# Mutating a minibinder against a phage protein

A tryptophan on a strand, flanked by phenylalanine and isoleucine, marks the binding site on our target, a phage protein from Pseudomonadota.

Target sequence: MAKVDFKKAKNITKAGAPVERDVKWSVEVTSENLEQLKSVTDNSNLSVGDQVELEGQVFVKRMSFKASRDASKAFEWDIDYEDVEKSKLKSVDSDQLQATQLLGTICEDAQGTPFFSSAQDVYDSDPSFIAALYQLADDVNNFMGKLVKKNSNETNSSVNSSSTESVAAPLKKQSKK

Starting 63-residue minibinder: MSDDKPLAEYTDAEWQAKIDRDLASDGPMPPRVFLKAAQERGFGLELQRIVYEQALDFLEARQ

Backbone model:
């Protein structure tokens, strides 16, 4: 049991303690990435056109206050100063939002070294990799709450309630319109 | 009962409870429309916190 460093302990318990996560994604082998993929996968039998499933580890942390403010810049609001209830979310720059979220949460080590150096590094990355990383960041940070389908499966359908046979609507989808 | 700690210090449970209270209130609350817009977009608790804070900053800067 180590002596407490309150700055490190605060980061571990709240905003900054990265946790290791497995990331999995698929890439298509191209002539440009063939040699790198052979090296990374230790598989000399890869051919251009193959689909390769990759996995590795990253560290994921909760978003800091500063990172949250940077991400908020992706939201554009139409504010009605005379009647705030008429204000509307005008647009969301999804690419900017995603990039700032990943910059603030994905780390290359347990010390919190950022995996990405800039938003451009995110924009230049493989889309499948970015989607996989975003899912990990979301799991830790709760960015997109309702999109998680596991919740309905884990809610256990306690089905001991007698599901009565419904004599169901007799004809449902007869033809498309 | 108002909490006077920063929103960033709320646990997810405390934040969810605050959202539920604020949305159930029948009084005017400027960030309510911002929270509802975030929820309609499918944003989870952390993005709702970000939106709420942005709304407060925007409204404060207006004055």
């Amino acid at each position: 049991m180590a002596k407490v460093d309150f700055k490190k302990a605060k980061n571990i318990t709240k905003a900054g303690a990265p946790v290791e996560r497995d990331v999995k994604w698929s890439v298509e082998v191209t002539s440009e990435n063939l040699e790198q993929l052979k090296s990374v996968t230790d598989n000399s039998n890869l051919s251009v056109g193959d689909q390769v499933e990759l996995e590795g580890q990253v560290f994921v942390k909760r978003m800091s206050f500063k990172a949250s403010r940077d991400a908020s810049k992706a939201f554009e609001w139409d504010i009605d100063y005379e009647d705030v209830e008429k204000s509307k979310l005008k647009s969301v720059d999804s690419d900017q939002l995603q990039a700032t979220q990943l910059l603030g949460t994905i780390c290359e080590d347990a010390q919190g070294t950022p995996f990405f150096s800039s938003a451009q590094d995110v924009y230049d990355s493989d889309p499948s990799f970015i989607a996989a990383l975003y899912q990990l960041a979301d799991d830790v940070n709760n960015f997109m709450g309702k999109l998680v389908k596991k919740n309905s499966n884990e809610t256990n359908s306690s089905v001991n309630s007698s599901s009565t046979e419904s004599v169901a609507a007799p004809l449902k989808k007869q033809s498309k319109k | 009962m108002s909490d006077d700690k920063p929103l960033a210090e709320y646990t997810d449970a405390e934040w969810q409870a605050k959202i539920d209270r604020d949305l159930a209130s029948d009084g005017p609350m400027p960030p309510r429309v911002f929270l509802k817009a975030a929820q309609e977009r499918g944003f989870g608790l952390e993005l709702q916190r970000i939106v709420y804070e942005q709304a407060l900053d925007f409204l404060e800067a207006r004055q």

The binder's helices 2 and 3 lie against target Phe75, Trp77 and Ile79, while their connecting loop meets the target's Asn142 to Met144 loop. Every structure and outcome here is computed, with no experimental confirmation. Each mutant is built on the reference, the best design so far. Residues are the binder's unless assigned to the target.

## Proline 30 to threonine, glutamate 46 to glycine, arginine 49 to tryptophan

Problem: How does this mutant stack up against the reference?

Solution: Behind it in predicted binding, with no reliable placement. Pro30 grazes target Val84, Glu46 forms a salt bridge with target Arg62, and Arg49 puts a like charge near that arginine. Losing the bridge may outweigh any relief from repulsion, but the mutations are not separated.

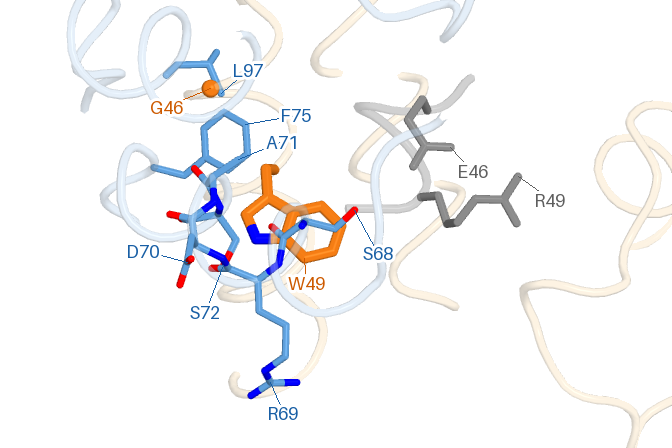
Glutamate 46 to glycine and arginine 49 to tryptophan on the reference pose, with old side chains gray, new ones orange, and target residues including Ser68, Ser72 and Phe75 blue. Dashes in these pictures mark polar contacts in a single prediction; the text goes by what most predictions agree on, which may be fewer bonds.

## Valine 51 to leucine

Problem: We need a binder at least as good as the reference. Does this one clear that bar?

Solution: No, it is predicted to fall short. Val51 in helix 3 rests against target Phe75 and Trp77. The longer leucine may fit poorly in these surroundings, though the mutant's position is too uncertain to tell.

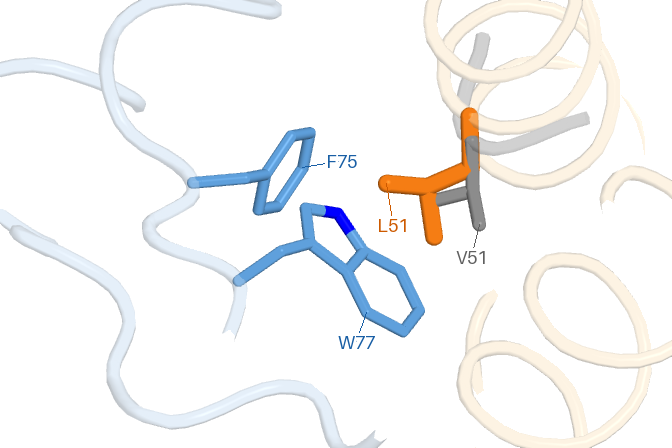
Valine 51 to leucine beside target Phe75 and Trp77.

## Phenylalanine 43 to tyrosine

Problem: The claim is that this mutant binds better than the reference. Agree or disagree?

Solution: Agree, as modelled, and it becomes the reference. Either ring at this loop position lies against target Phe75 and Met144, while Gln54 loses its contact with target Phe75. Tyrosine keeps the aromatic packing and adds a hydroxyl that may suit a partly exposed spot, but no new contact explains the gain.

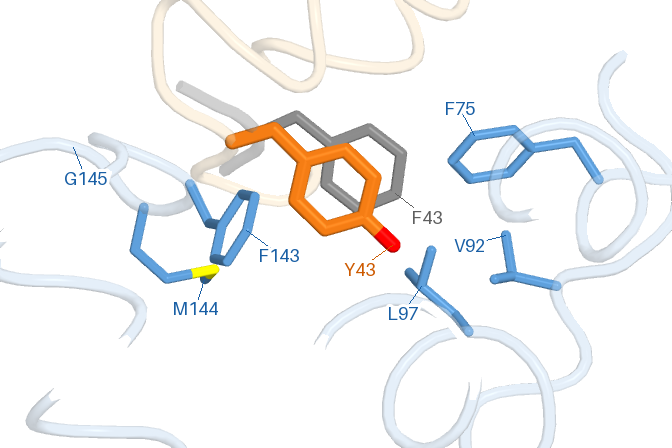
Phenylalanine 43 to tyrosine with target Phe75, Phe143 and Met144.

## Methionine 29 to proline

Problem: Does binding survive this mutation intact?

Solution: Yes, predicted binding is about the same, and the reference stays. Met29 in helix 2 makes a backbone hydrogen bond to target Glu85. Proline, which has no amide hydrogen, only brushes that residue, suggesting the bond is dispensable.

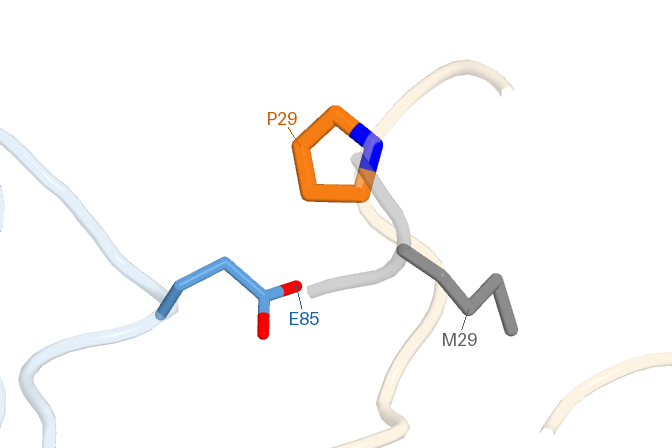
Methionine 29 to proline beside target Glu85.

## Aspartate 12 to phenylalanine, valine 33 to proline, phenylalanine 34 to tryptophan

Problem: Would this be a stronger or a weaker candidate?

Solution: Far weaker, the prediction suggests, and no dependable complex emerges. Phenylalanine cannot keep the salt bridge from Asp12 in helix 1 to target Arg62. Proline may distort helix 2, and tryptophan may crowd the place Phe34 fills against target Trp77, Ile79 and Ser87. Any of these could be responsible.

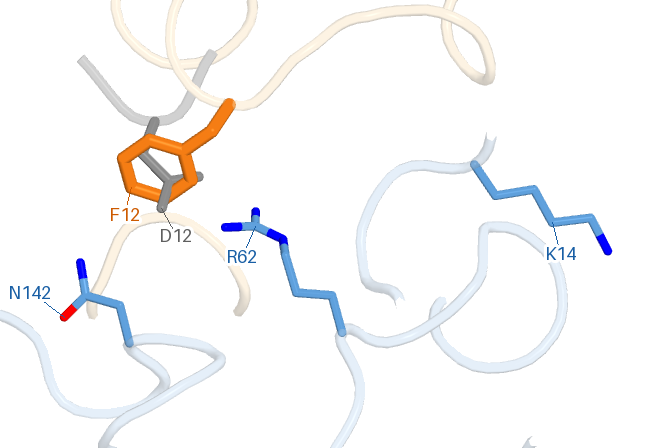
Aspartate 12 to phenylalanine with target Lys14, Arg62 and Asn142.

## Glutamine 54 to tyrosine

Problem: How does this mutation affect the bound state?

Solution: The modelled bound state is greatly destabilised, leaving its geometry uncertain. Gln54 in helix 3 hydrogen-bonds to target Trp77 and the backbone of target Ser72. Its slim amide can both donate and accept, in an arrangement a bulky phenol probably cannot copy.

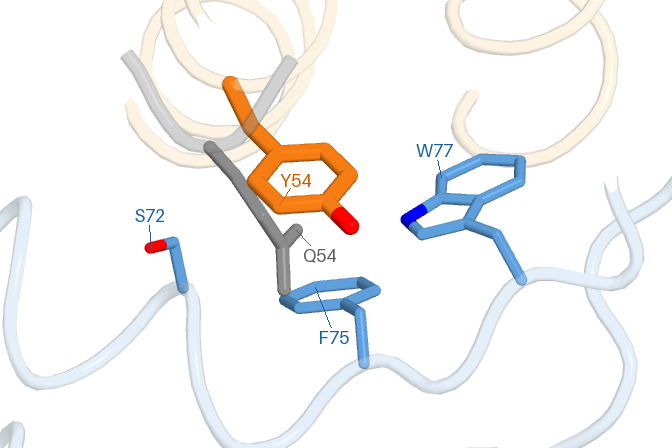
Glutamine 54 to tyrosine with target Ser72, Phe75 and Trp77.

## Aspartate 57 to proline

Problem: How does this mutant compare with the reference?

Solution: It trails in predicted binding. The salt bridge to target Arg69 disappears, Phe58 shifts from target Trp77 to target Tyr81, and Leu47 and Leu59 lose target Leu97 and Val84, respectively. Such scattered changes suggest that proline disturbs helix 3 as well as removing a charge.

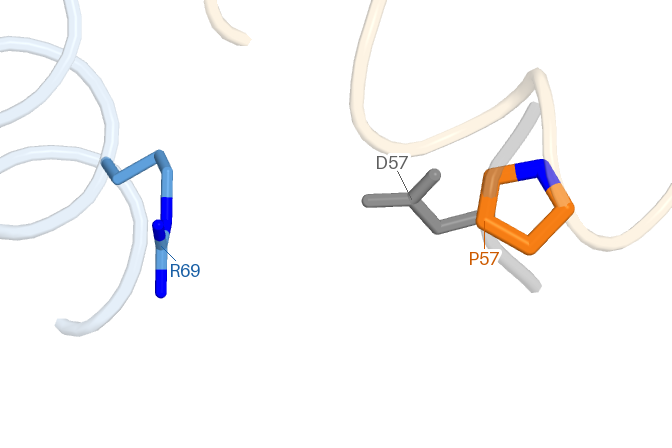
Aspartate 57 to proline beside target Arg69.

## Valine 33 to asparagine

Problem: Is this mutant at least as good as the reference?

Solution: Yes, it roughly matches it in the prediction, but is not carried forward. Valine skims target Val84, Glu85 and Ser87. Asparagine hydrogen-bonds to the backbone of target Val84 and Ser87 and leans on target Glu85. The new bonds may merely repay the cost of taking an amide out of water.

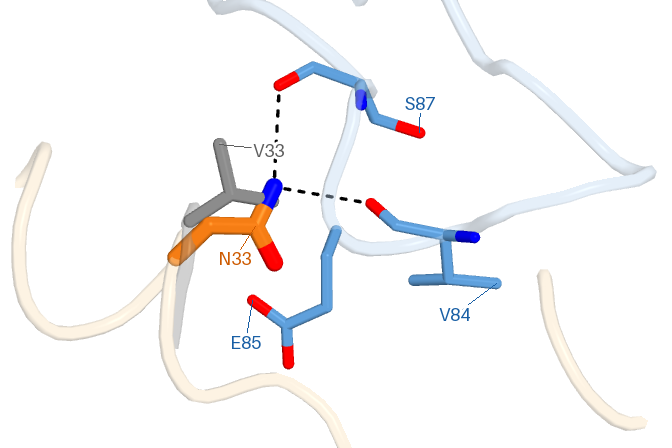
Valine 33 to asparagine with target Val84, Glu85 and Ser87.

## Proline 30 to asparagine, phenylalanine 34 to tyrosine, glutamine 39 to arginine

Problem: Someone claims this mutant beats the reference. Agree or disagree?

Solution: Disagree; it is predicted to bind far worse and cannot be placed reliably. Gln39 has no lasting target contact, whereas Pro30 meets target Val84 and Phe34 covers target Trp77 and Ile79. Added polarity at these hydrophobic contacts is a plausible cause, though no mutation is isolated here.

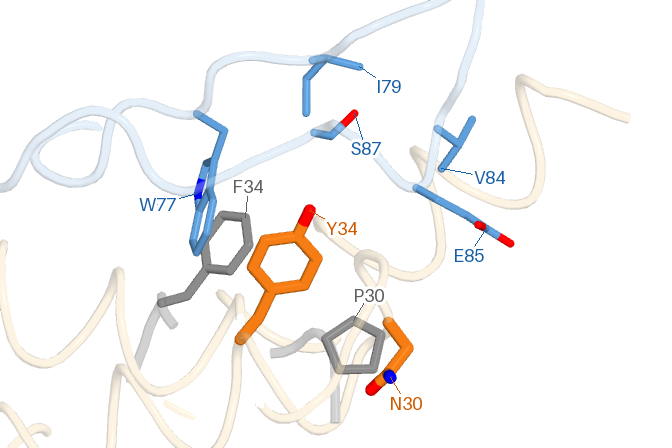
Phenylalanine 34 to tyrosine and proline 30 to asparagine with target Trp77, Ile79 and Val84.

## Aspartate 12 to asparagine, arginine 41 to glutamate, leucine 59 to glutamate

Problem: Does binding come through these mutations intact?

Solution: No, predicted binding weakens. Neutral Asn12 loses the salt bridge to target Arg62, Glu41 keeps target Leu89 but not Val92, and Glu59 gives up leucine's contact with target Val84. Arg32 also loses its bridge to target Glu85, while Ala8 gains target Phe65. Several small losses probably add up.

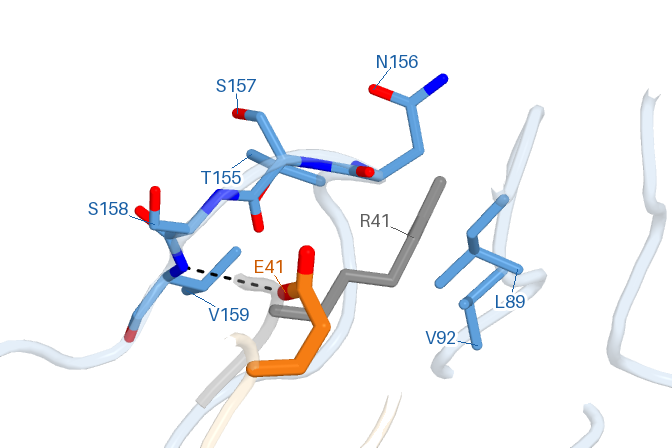
Arginine 41 to glutamate with target Leu89 and Val92.

## Proline 30 to asparagine

Problem: Does this mutation alone give a stronger or a weaker candidate?

Solution: A far weaker one, as computed, with no settled binding position. It is therefore damaging without the mutations at 34 and 39. Asparagine's polar side chain may be unwelcome where proline rests on target Val84.

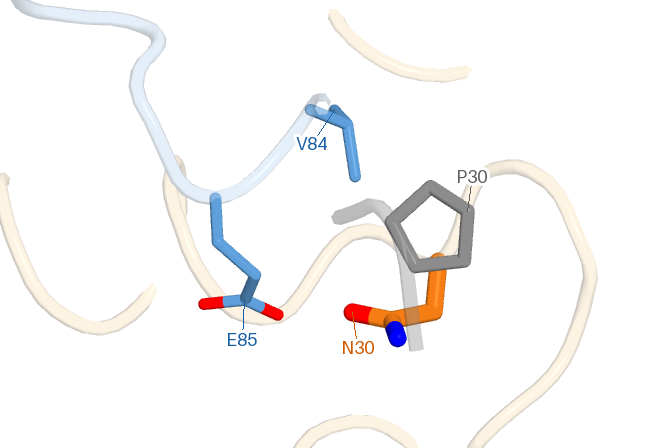
Proline 30 to asparagine beside target Val84 and Glu85.

## Phenylalanine 34 to threonine

Problem: How would you characterise the impact on the bound state?

Solution: It is strongly destabilised in the prediction, which finds no trustworthy arrangement. Phe34 reaches from helix 2 across target Trp77, Ile79 and Ser87. Small, polar threonine probably cannot cover that surface, and it is also less suited to a helix.

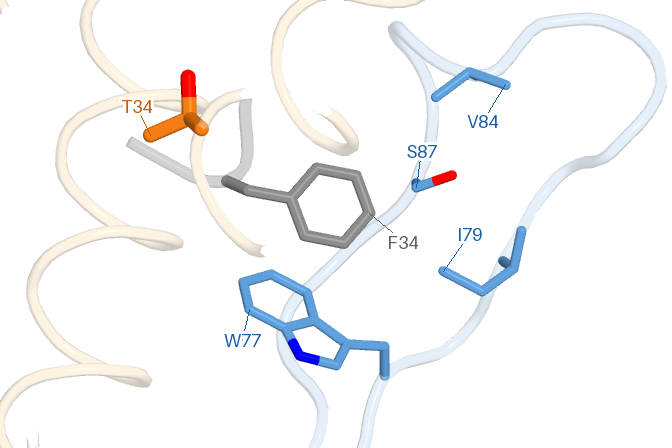
Phenylalanine 34 to threonine, laid onto the reference pose, with target Trp77, Ile79 and Ser87.

## Leucine 45 to alanine

Problem: Where does this mutant stand against the reference?

Solution: Behind it in computed binding, with its placement in doubt. Leu45 opens helix 3 and bonds backbone to backbone with target Asn142. Alanine could do the same, so that contact does not explain the loss. Leucine may help support the binder's own fold.

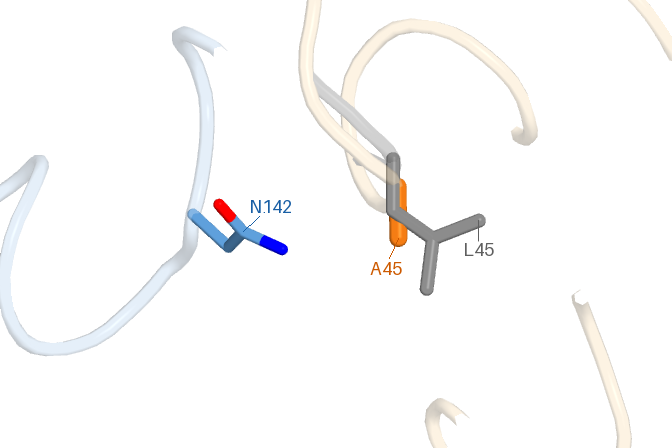
Leucine 45 to alanine beside target Asn142.

## Methionine 29 to proline, proline 30 to glycine, glutamine 48 to lysine

Problem: Does this mutant clear the bar set by the reference?

Solution: Yes, it is predicted to surpass it, and all three mutations are carried forward. Pro29 now rests on target Glu85, Gly30 only grazes target Val84, and Leu47 loses target Leu97. Position 48 has no persistent target contact before or after.

Pro29 alone makes little difference, so the gain seems to need at least one of its companions. Moving the proline one place earlier may reseat helix 2. Evidently position 30 can do without proline here, and glycine brings no polar side chain to target Val84.

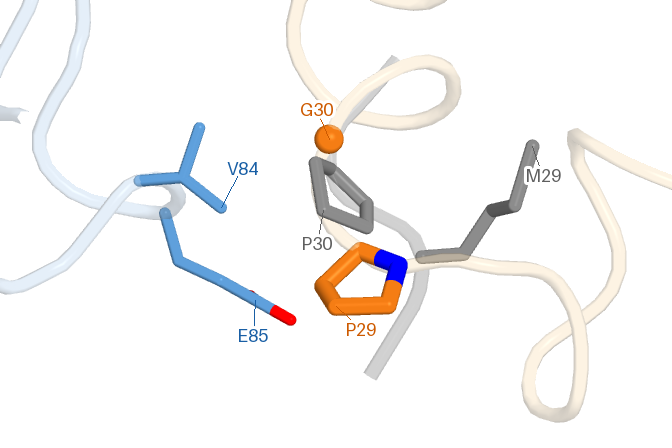
Methionine 29 to proline and proline 30 to glycine with target Val84 and Glu85.

## Aspartate 22 to alanine, glycine 27 to glutamate, proline 28 to glutamate, valine 51 to leucine

Problem: Suppose this is called a better binder than the reference. Agree or disagree?

Solution: Agree, it is predicted to bind better and becomes the reference. Position 22 in helix 1 and loop positions 27 and 28 hold no regular target contact in either design. Leu51 keeps target Phe75 but loses target Trp77, so the contacts do not explain the gain. Since Leu51 alone harms the starting design, its effect may depend on its surroundings, or the other mutations may outweigh it.

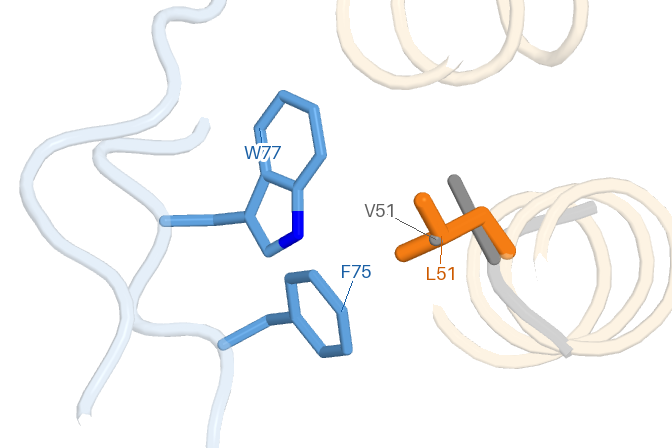
Valine 51 to leucine with target Phe75 and Trp77.

## Leucine 45 to lysine

Problem: Does binding survive this substitution intact?

Solution: No, modelled binding weakens. The backbone bond to target Asn142 remains, but Glu46 loses its salt bridge to target Arg62, and Arg49 no longer sits near that arginine. Together with the alanine result, this suggests that leucine helps position the start of helix 3.

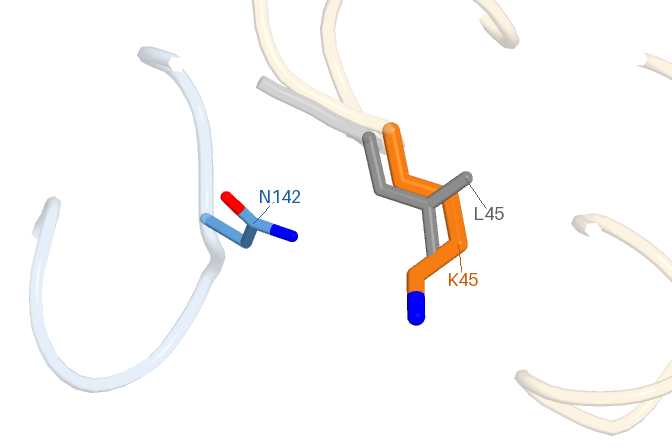
Leucine 45 to lysine beside target Asn142.

## Glycine 44 to asparagine

Problem: Is this a stronger or a weaker candidate?

Solution: Far weaker, by prediction. Gly44 in the loop bonds backbone to backbone with target Phe143. Asparagine touches target Asn142 through Gly145 and hydrogen-bonds to target Asn142, yet the original backbone bond is lost, as is Leu45's to target Asn142. The added contacts seem a poor exchange for close backbone pairing.

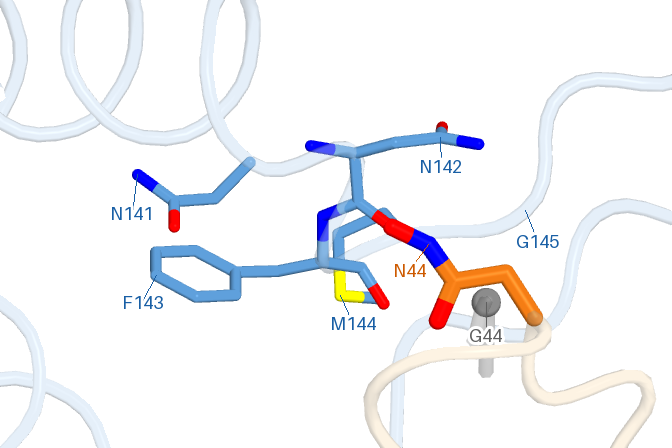
Glycine 44 to asparagine with target Asn141 through Gly145.

## Glycine 44 to tyrosine

Problem: What does this mutation do to the bound state?

Solution: The computed bound state is severely destabilised and has no well-defined geometry. As with asparagine, a side chain may block the approach to target Phe143, or the loop may need backbone angles that glycine adopts most easily.

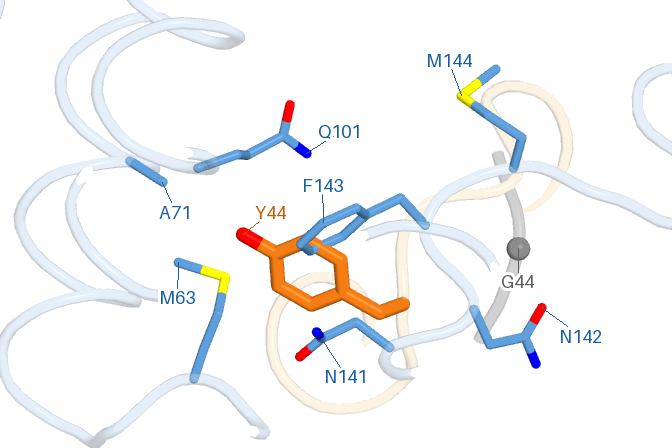
Glycine 44 to tyrosine, laid onto the reference pose, with target Asn142, Phe143 and Met144.

## Tyrosine 43 to histidine, glutamate 46 to leucine, leucine 59 to valine

Problem: How does this mutant stack up against the reference?

Solution: Far behind in predicted binding, with no convincing placement. Histidine offers target Phe75 and Met144 a smaller, more polar ring, and Leu46 cannot form a salt bridge with target Arg62. Leu59 only brushes target Val84, so the first two mutations are likelier causes, though none is tested alone.

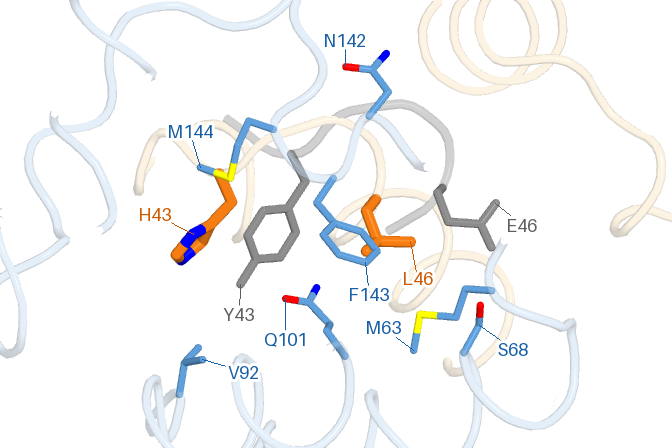
Glutamate 46 to leucine and tyrosine 43 to histidine with target Asn142, Phe143 and Met144.

## What this target wants from a binder

The best design is predicted to bind far better than the start. It carries Tyr43, then Pro29, Gly30 and Lys48, then Ala22, Glu27, Glu28 and Leu51.

Final sequence: MSDDKPLAEYTDAEWQAKIDRALASDEEPGPRVFLKAAQERGYGLELKRILYEQALDFLEARQ

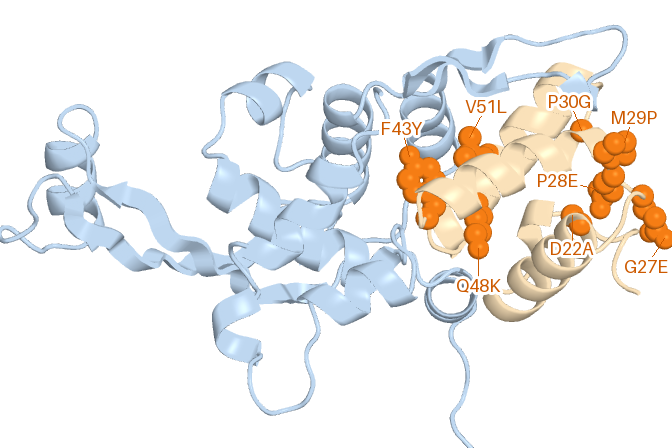
The whole final complex, with the target pale blue, the binder pale orange and side chains that differ from the start as orange spheres.

The predictions favor backbone pairing with the target's Asn142 to Gly145 loop, through Gly42, Gly44, Leu45 and Glu46. Position 44 does best as glycine and 45 as leucine, with tyrosine at 43 against target Phe75 and Met144.

Around target Trp77 and Ile79, they favor the aromatic Phe34, joined in the final model by Phe58, and a hydrogen-bonding glutamine at 54. Acidic side chains at 12 and 46 complement target Arg62, although the evidence comes from combined mutations.

The predictions disfavor asparagine at 30, threonine at 34, added bulk at 44, tyrosine at 54 and proline within helix 3 at 57. Extra side-chain hydrogen bonds bring no automatic reward, least of all when they displace the backbone pairing.